The target is a GTP-dependent dephospho-CoA kinase from Halobacteriales: MGEVYTEADALLSAADPPIVAVGDIVTYHLIEADRRPDVALIDGQTKRSEIEDHVREAIDAGVFDREVEVVNAAAGLSAALLSATVSAVDAAADGESTVIVVDGEEDLATLPAIAAVPTGASVVYGQPDEGMVLVECDDAIKSTVSDLFDRMDGDTERLRDLLAG

The starting design is a 70-residue minibinder: VSEAEAERRLRELVRAAREDPERYERLRREYRGTGWIQLKEEVREEIGAEAGLPSSEIFRRLIRRLEAAQ

Backbone model:
Amino acid sequence: MGEVYTEADALLSAADPPIVAVGDIVTYHLIEADRRPDVALIDGQTKRSEIEDHVREAIDAGVFDREVEVVNAAAGLSAALLSATVSAVDAAADGESTVIVVDGEEDLATLPAIAAVPTGASVVYGQPDEGMVLVECDDAIKSTVSDLFDRMDGDTERLRDLLAG
Amino acid sequence: VSEAEAERRLRELVRAAREDPERYERLRREYRGTGWIQLKEEVREEIGAEAGLPSSEIFRRLIRRLEAAQ
């Protein structure tokens, strides 16, 4: 998917806007390195690490221009998550940052994020015990993700419609 | 199903995933094809997704599978 970084500064030197961060830990490290992501997807749970508390504090302090809440169950993709992701990427093109607060789990959100960003954009997700993965979203990666959507179950026609805009 | 019913089912799945992995697995199969999107059963079998497997591990296994296909 992409190169693994243990330092946010090194990752940011390779990243291209818009930058989508998936996960609280990734979001925290980018904010701490003085580069707020253009889109962040975070967990809205109440029992959190100190890192997640710091991310919530940044949100409450108005670091992001927009805050959106969605529900998303573990190991799946809801229409609300998909719609919020597309809208956040559109807002980033207009210079507005978005934090998407997920009630539930955001683990699979990296996939629709890769699909939704313009070619050349960056999606960043965490790889536990290894670091942050920078995905430079080229046509090959986007095609690979599109093929995975064909192996999903549910209203996949709606998934593709939402991602196509 | 209606949008209201779809949201109700989604919130039940969220609750089940937190509290009862066996109930989560039962409910997600019942809700198959009802408006939320999940991996097909054959994909879950290929990555060994058993009841109670954390969704972060499911994602990691999906990524490994995508990388192997490249």

The binder's helix 1 lies against target V71, A73 and D103. Its central loop runs between the target's A73–S78 and M152–D155 loops, while its helix 4 covers a largely hydrophobic patch around target L108, L111, Y125 and L148.

All structures and outcomes here come from computed predictions, and no affinity is measured. Each trial changes the incumbent, the best design so far. Changed residues are the binder's, and the partners they touch are the target's.

Would R32->A + W36->N + R44->L + F59->Y strengthen the binder's predicted grip? R32 pairs with D153, W36 rests on A73, G76 and L77, R44 grazes A75, and F59 covers D107, L108, T110, L111 and Y125. No, the predicted grip is far weaker, and no reliable bound arrangement emerges. Losing tryptophan's broad face may matter, but the changes cannot be judged separately.

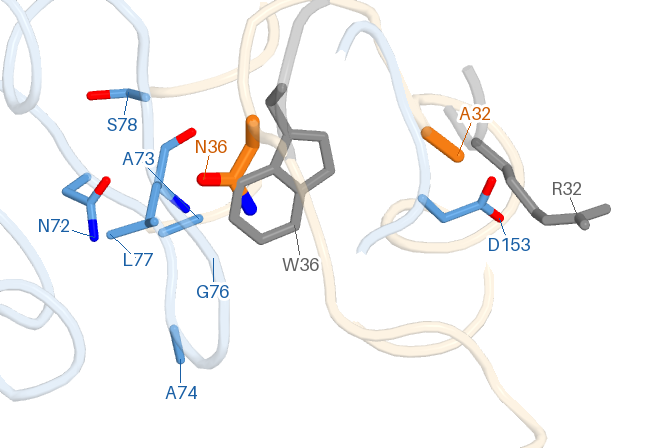
W36->N and R32->A near target A73, G76, L77 and D153, with old side chains gray, new ones orange and target residues blue. In every panel, a dashed line is a polar contact in that particular model; only those that persist from model to model count as bonds in the text.

After F59->L alone, at that same helix 4 patch around L111 and Y125, does modelled binding go down? No, predicted binding goes up, and this becomes the incumbent. Leucine keeps L108, T110, L111 and Y125, while binder S56 and R60 reach target P128 and Q127. A smaller hydrophobic side chain may let the helix settle more comfortably.

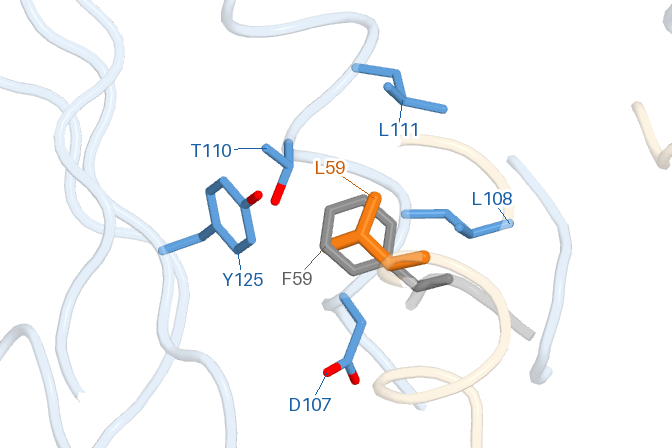
F59->L beside target L108, T110, L111 and Y125.

Is the L13->Y + E42->I + E46->D + I63->E variant predicted to bind less well than the incumbent? L13 touches A73, E42 skims R151, E46 forms a salt bridge with R151, and I63 lies against M1 and Y125. Yes, it is predicted to bind far less well, and cannot be placed with confidence. Putting a charge against a methionine and an aromatic ring is one plausible cost.

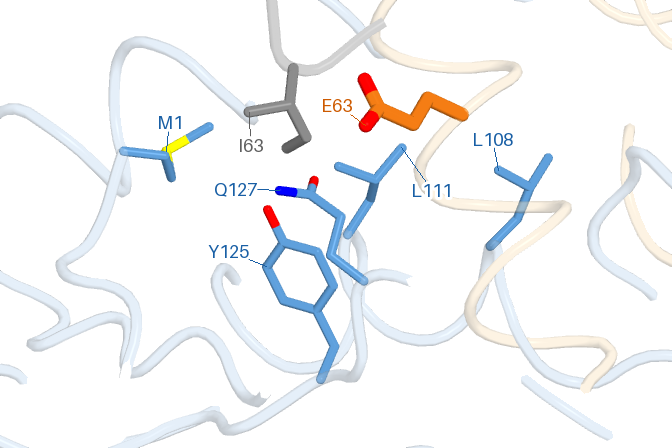
I63->E near target M1 and Y125, overlaid on the incumbent's pose.

Is R11->F + R18->Y + E42->D + I58->E predicted to bind more strongly? Both arginines, on helix 1, pair with D103, and R11 also touches V71. E42 brushes R151, and I58 brushes A75 and L108. No, it appears in the prediction to bind far more weakly, with no dependable docking. The changes remove both positive partners of D103 and bring a charge near L108, and either could contribute.

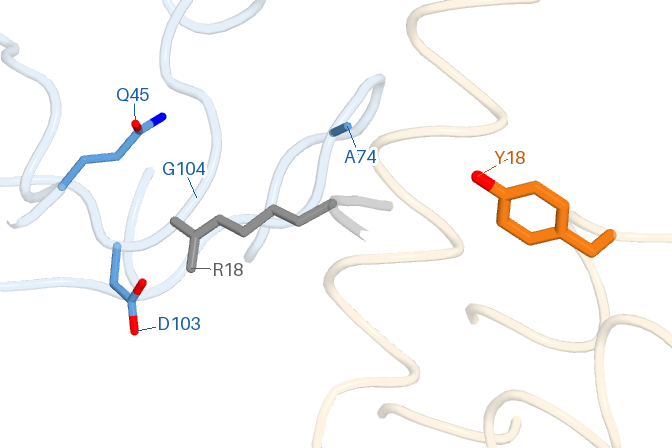
R18->Y near target D103 and G104, overlaid on the incumbent's pose.

How does L10->Q alter recognition, given that this helix 1 leucine only grazes V71, A73 and S78? Predicted recognition is essentially unchanged, so the incumbent stays. Glutamine lies against V71 and S78 and hydrogen-bonds to the backbone of A73. That bond may just repay the cost of taking an amide out of water.

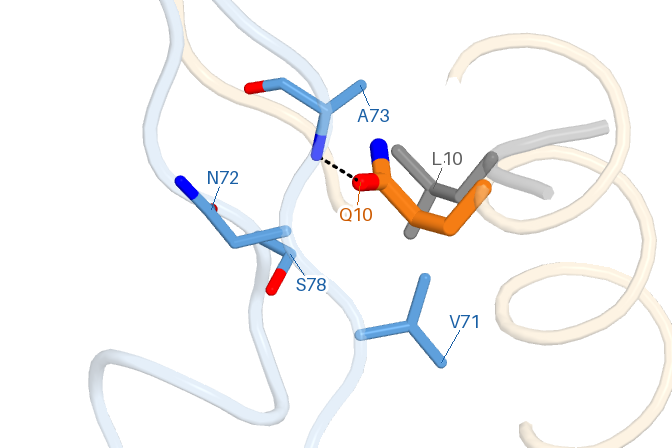
L10->Q beside target V71, A73 and S78.

Would E7->N, where helix 1 leans on V71, tighten the predicted grip? No, modelled binding stays roughly where it was, and the change is dropped. The shorter asparagine makes no lasting contact, which suggests that this peripheral touch contributes little.

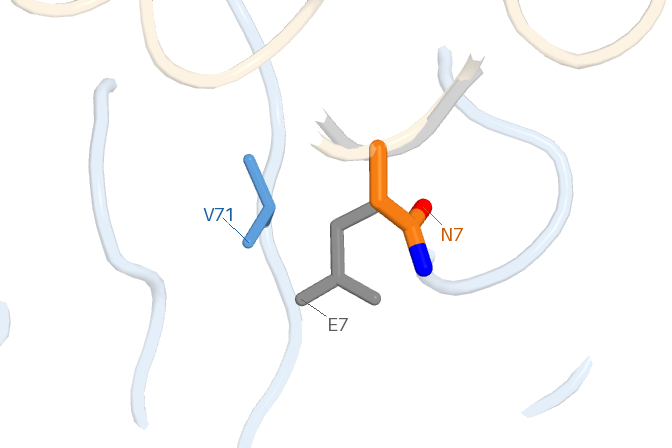
E7->N near target V71.

Does computed binding go down with E46->D alone, which shortens the helix 3 acid paired with R151? Yes, predicted binding goes down. Aspartate keeps the charge but has no steady partner. Being one carbon shorter, it probably falls short of the arginine as this particular design sits.

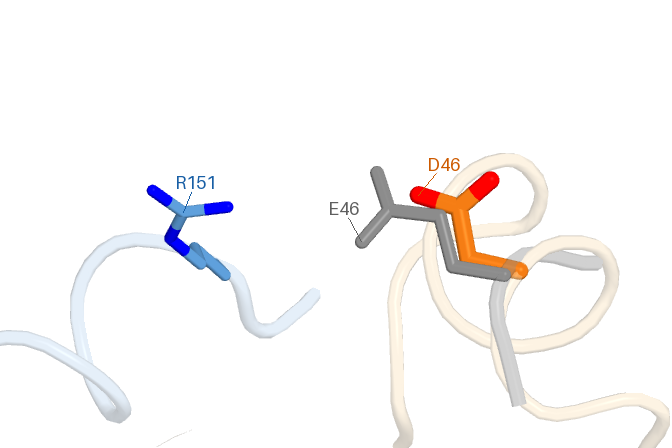
E46->D near target R151.

Is Q38->V, at a loop residue bonded backbone to backbone with D153, expected to bind less well than the incumbent? Yes, less well in the prediction. The backbone bond survives and valine adds packing against D153, so the contacts do not explain the loss. Valine's branching may suit this loop poorly.

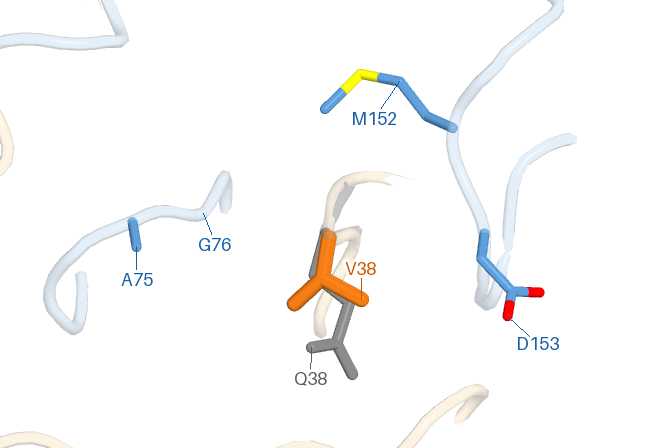
Q38->V beside target M152 and D153.

Is R11->K, replacing an arginine that touches V71 and pairs with D103, predicted to bind more strongly? No, it appears comparable, and the incumbent stands. Lysine keeps V71 but loses the salt bridge. That bridge seems dispensable, perhaps because binder R18 also serves D103.

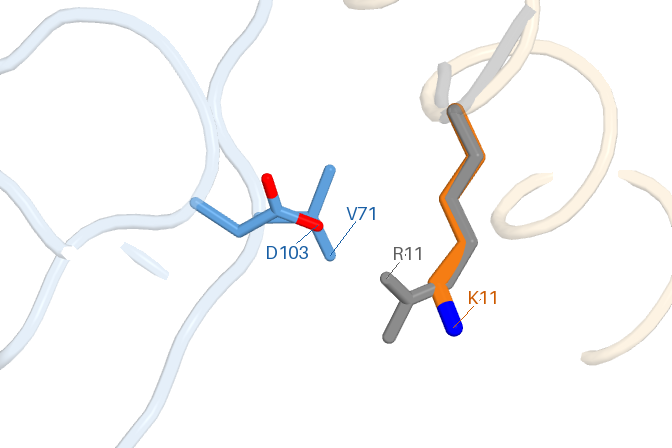
R11->K near target V71 and D103.

How does K40->S alter recognition? This loop lysine bonds through its backbone to R151 and lies along R151, M152 and D153. Predicted recognition improves greatly, giving a new incumbent. Serine hydrogen-bonds to the backbone of R151. Nearby, binder L39 gains packing and a backbone bond with target A75, and binder E42 pairs with target R151. Removing a long, positive side chain beside that arginine probably lets the loop seat better.

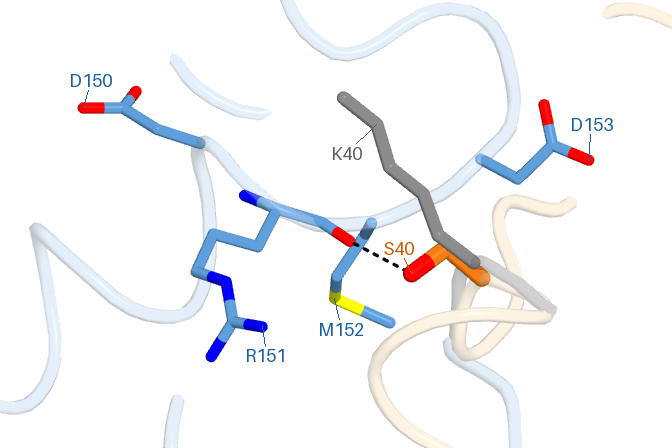
K40->S beside target R151, M152 and D153.

Would R18->Y + Y24->F + L59->I + L62->G strengthen the modelled grip? R18 pairs with D103, and Y24, on helix 2, bonds to the backbone of A74. L59 now meets D107, T110, L111 and Y125, and L62 meets L108 and L148. No, the predicted grip weakens sharply. The salt bridge and hydrogen bond vanish, isoleucine misses Y125, and glycine offers no packing and may loosen helix 4. Any of these could share the blame.

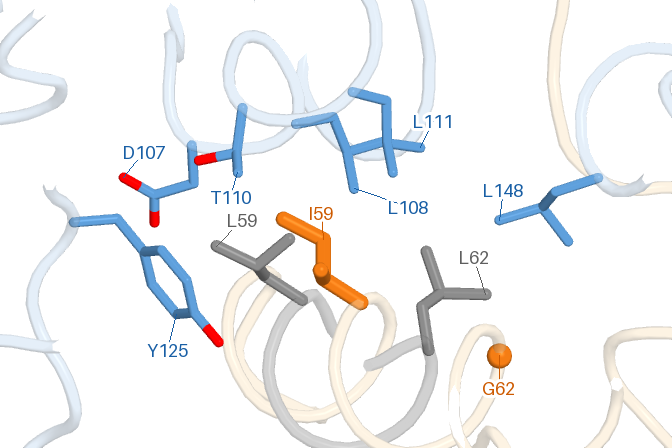
L59->I and L62->G near target L108, L111, Y125 and L148.

After E42->M + S56->D + L59->I + E67->D, does predicted binding go down? E42 pairs with R151, S56 touches P128, L59 sits against L111 and Y125, and E67 bonds to the backbone of M1. Yes, computed binding falls a long way. Both aspartates preserve the old contacts, but methionine gives up R151, and isoleucine touches only D107 and L108. Its branch near the backbone may fit this patch poorly, though it is never tested alone.

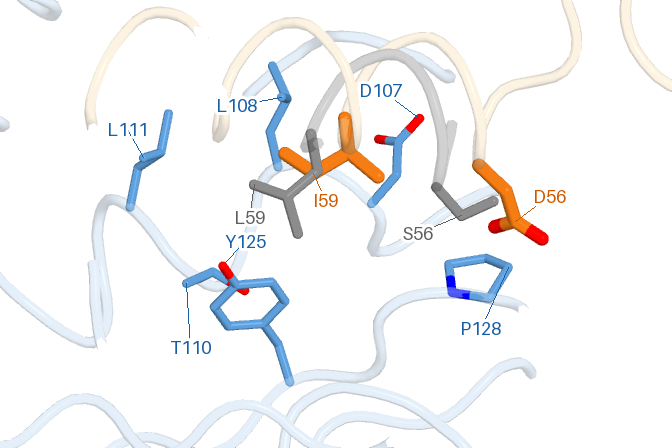
L59->I and S56->D near target D107, L108, Y125 and P128.

Is L10->M + V14->A + Y24->W + L66->F predicted to bind less well than the incumbent? L10 touches V71 and A73, V14 touches A73 and G104, Y24 bonds to the backbone of A74, and L66 meets M1, T144 and L148. Yes, far less well by prediction. Methionine spreads onto N72 and S78, but alanine loses G104, tryptophan trades the hydrogen bond for packing on A75, and phenylalanine loses M1. Binder L39 also leaves target A75, so the combined reshaping may unseat the loop.

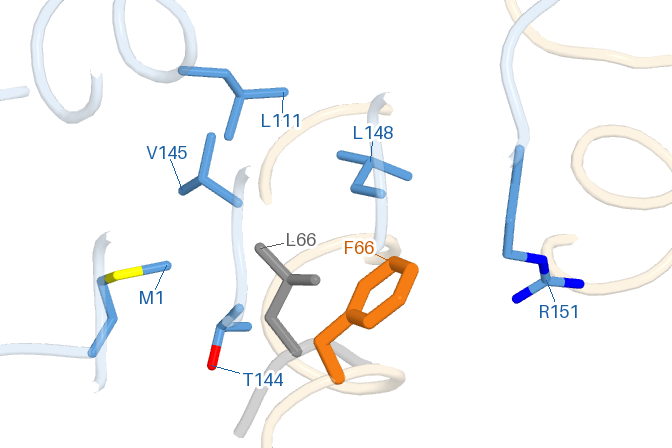
L66->F near target M1, T144 and L148.

Is L10->Q + R11->V + E46->D + I63->T predicted to bind more strongly? L10 touches V71 and A73, R11 touches V71 and pairs with D103, E46 pairs with R151, and I63 rests on M1. Yes, it is expected to bind more strongly and becomes the incumbent, carrying all four changes. Glutamine again bonds to the backbone of A73, valine keeps V71, and threonine keeps M1. Aspartate now reaches R151, perhaps because the loop sits differently with binder S40. Earlier, L10->Q alone was neutral and E46->D alone was harmful, so no single change can claim the gain.

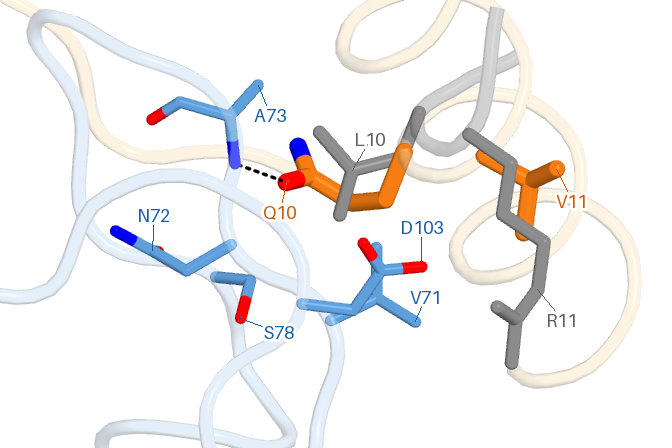
L10->Q and R11->V near target V71, A73, S78 and D103.

How does I37->F alter recognition? This loop isoleucine bonds backbone to backbone with L77 and nestles among L77, M152, G154, D155, T156 and L159. Predicted recognition worsens. Phenylalanine keeps the backbone bond and reaches L82, R158 and L162, but loses M152 and T156. The ring may be too large to sit where isoleucine fits.

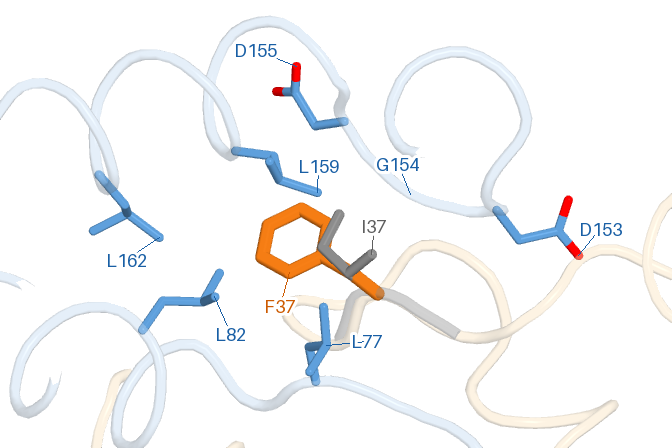
I37->F among target L77, L82, L159 and L162.

Would S56->R, where helix 4 touches P128, strengthen the computed grip? No, predicted binding stays about level, and the incumbent remains. Arginine still touches P128, and its backbone bonds to D107. No salt bridge forms, so the added charge probably goes unused.

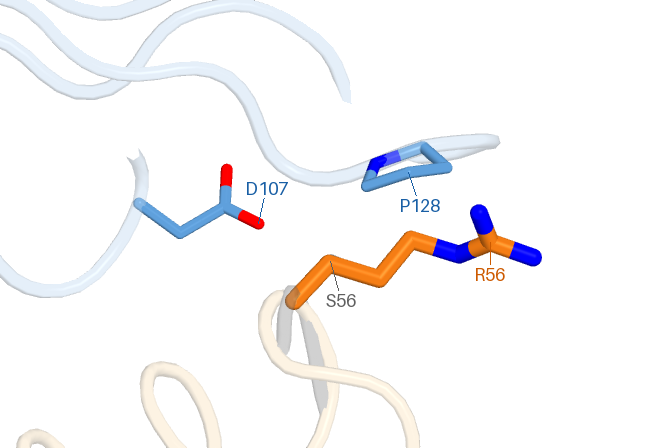
S56->R near target D107 and P128.

The best design overall carries L10->Q + R11->V + K40->S + E46->D + F59->L + I63->T. It has a confidently modelled interface and is predicted to bind far better than the start.

Its sequence is: VSEAEAERRQVELVRAAREDPERYERLRREYRGTGWIQLSEEVREDIGAEAGLPSSEILRRLTRRLEAAQ

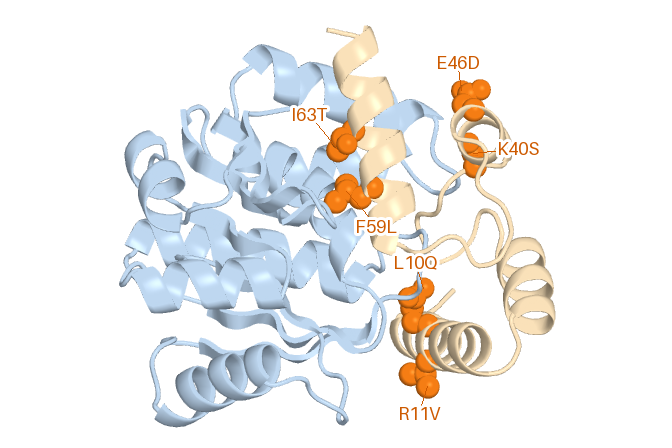
The final complex, with the target pale blue, the binder pale orange and side chains that differ from the start as orange spheres.

What does this target want from a binder? The predictions favor a central loop that makes backbone hydrogen bonds with target A75, L77 and D153. On that loop they prefer isoleucine to phenylalanine at 37, glutamine to valine at 38 and, most clearly, serine to lysine at 40. Target R151 is met by acids at binder 42 and 46, whose useful length seems to depend on the setting. On helix 4, leucine is favored at 59, facing target L111 and Y125.

The best model also keeps binder W36 on target A73 and G76, binder R18 paired with target D103, binder Y24 bonded to target A74, and leucines at 62 and 66 on target L148. These are altered only in combinations, so their individual worth is uncertain. Binder positions 7, 10, 11 and 56 tolerate the single changes tried. The predictions advise against extra bulk at 37 and 59, a long positive side chain beside target R151, and giving up several established contacts at once.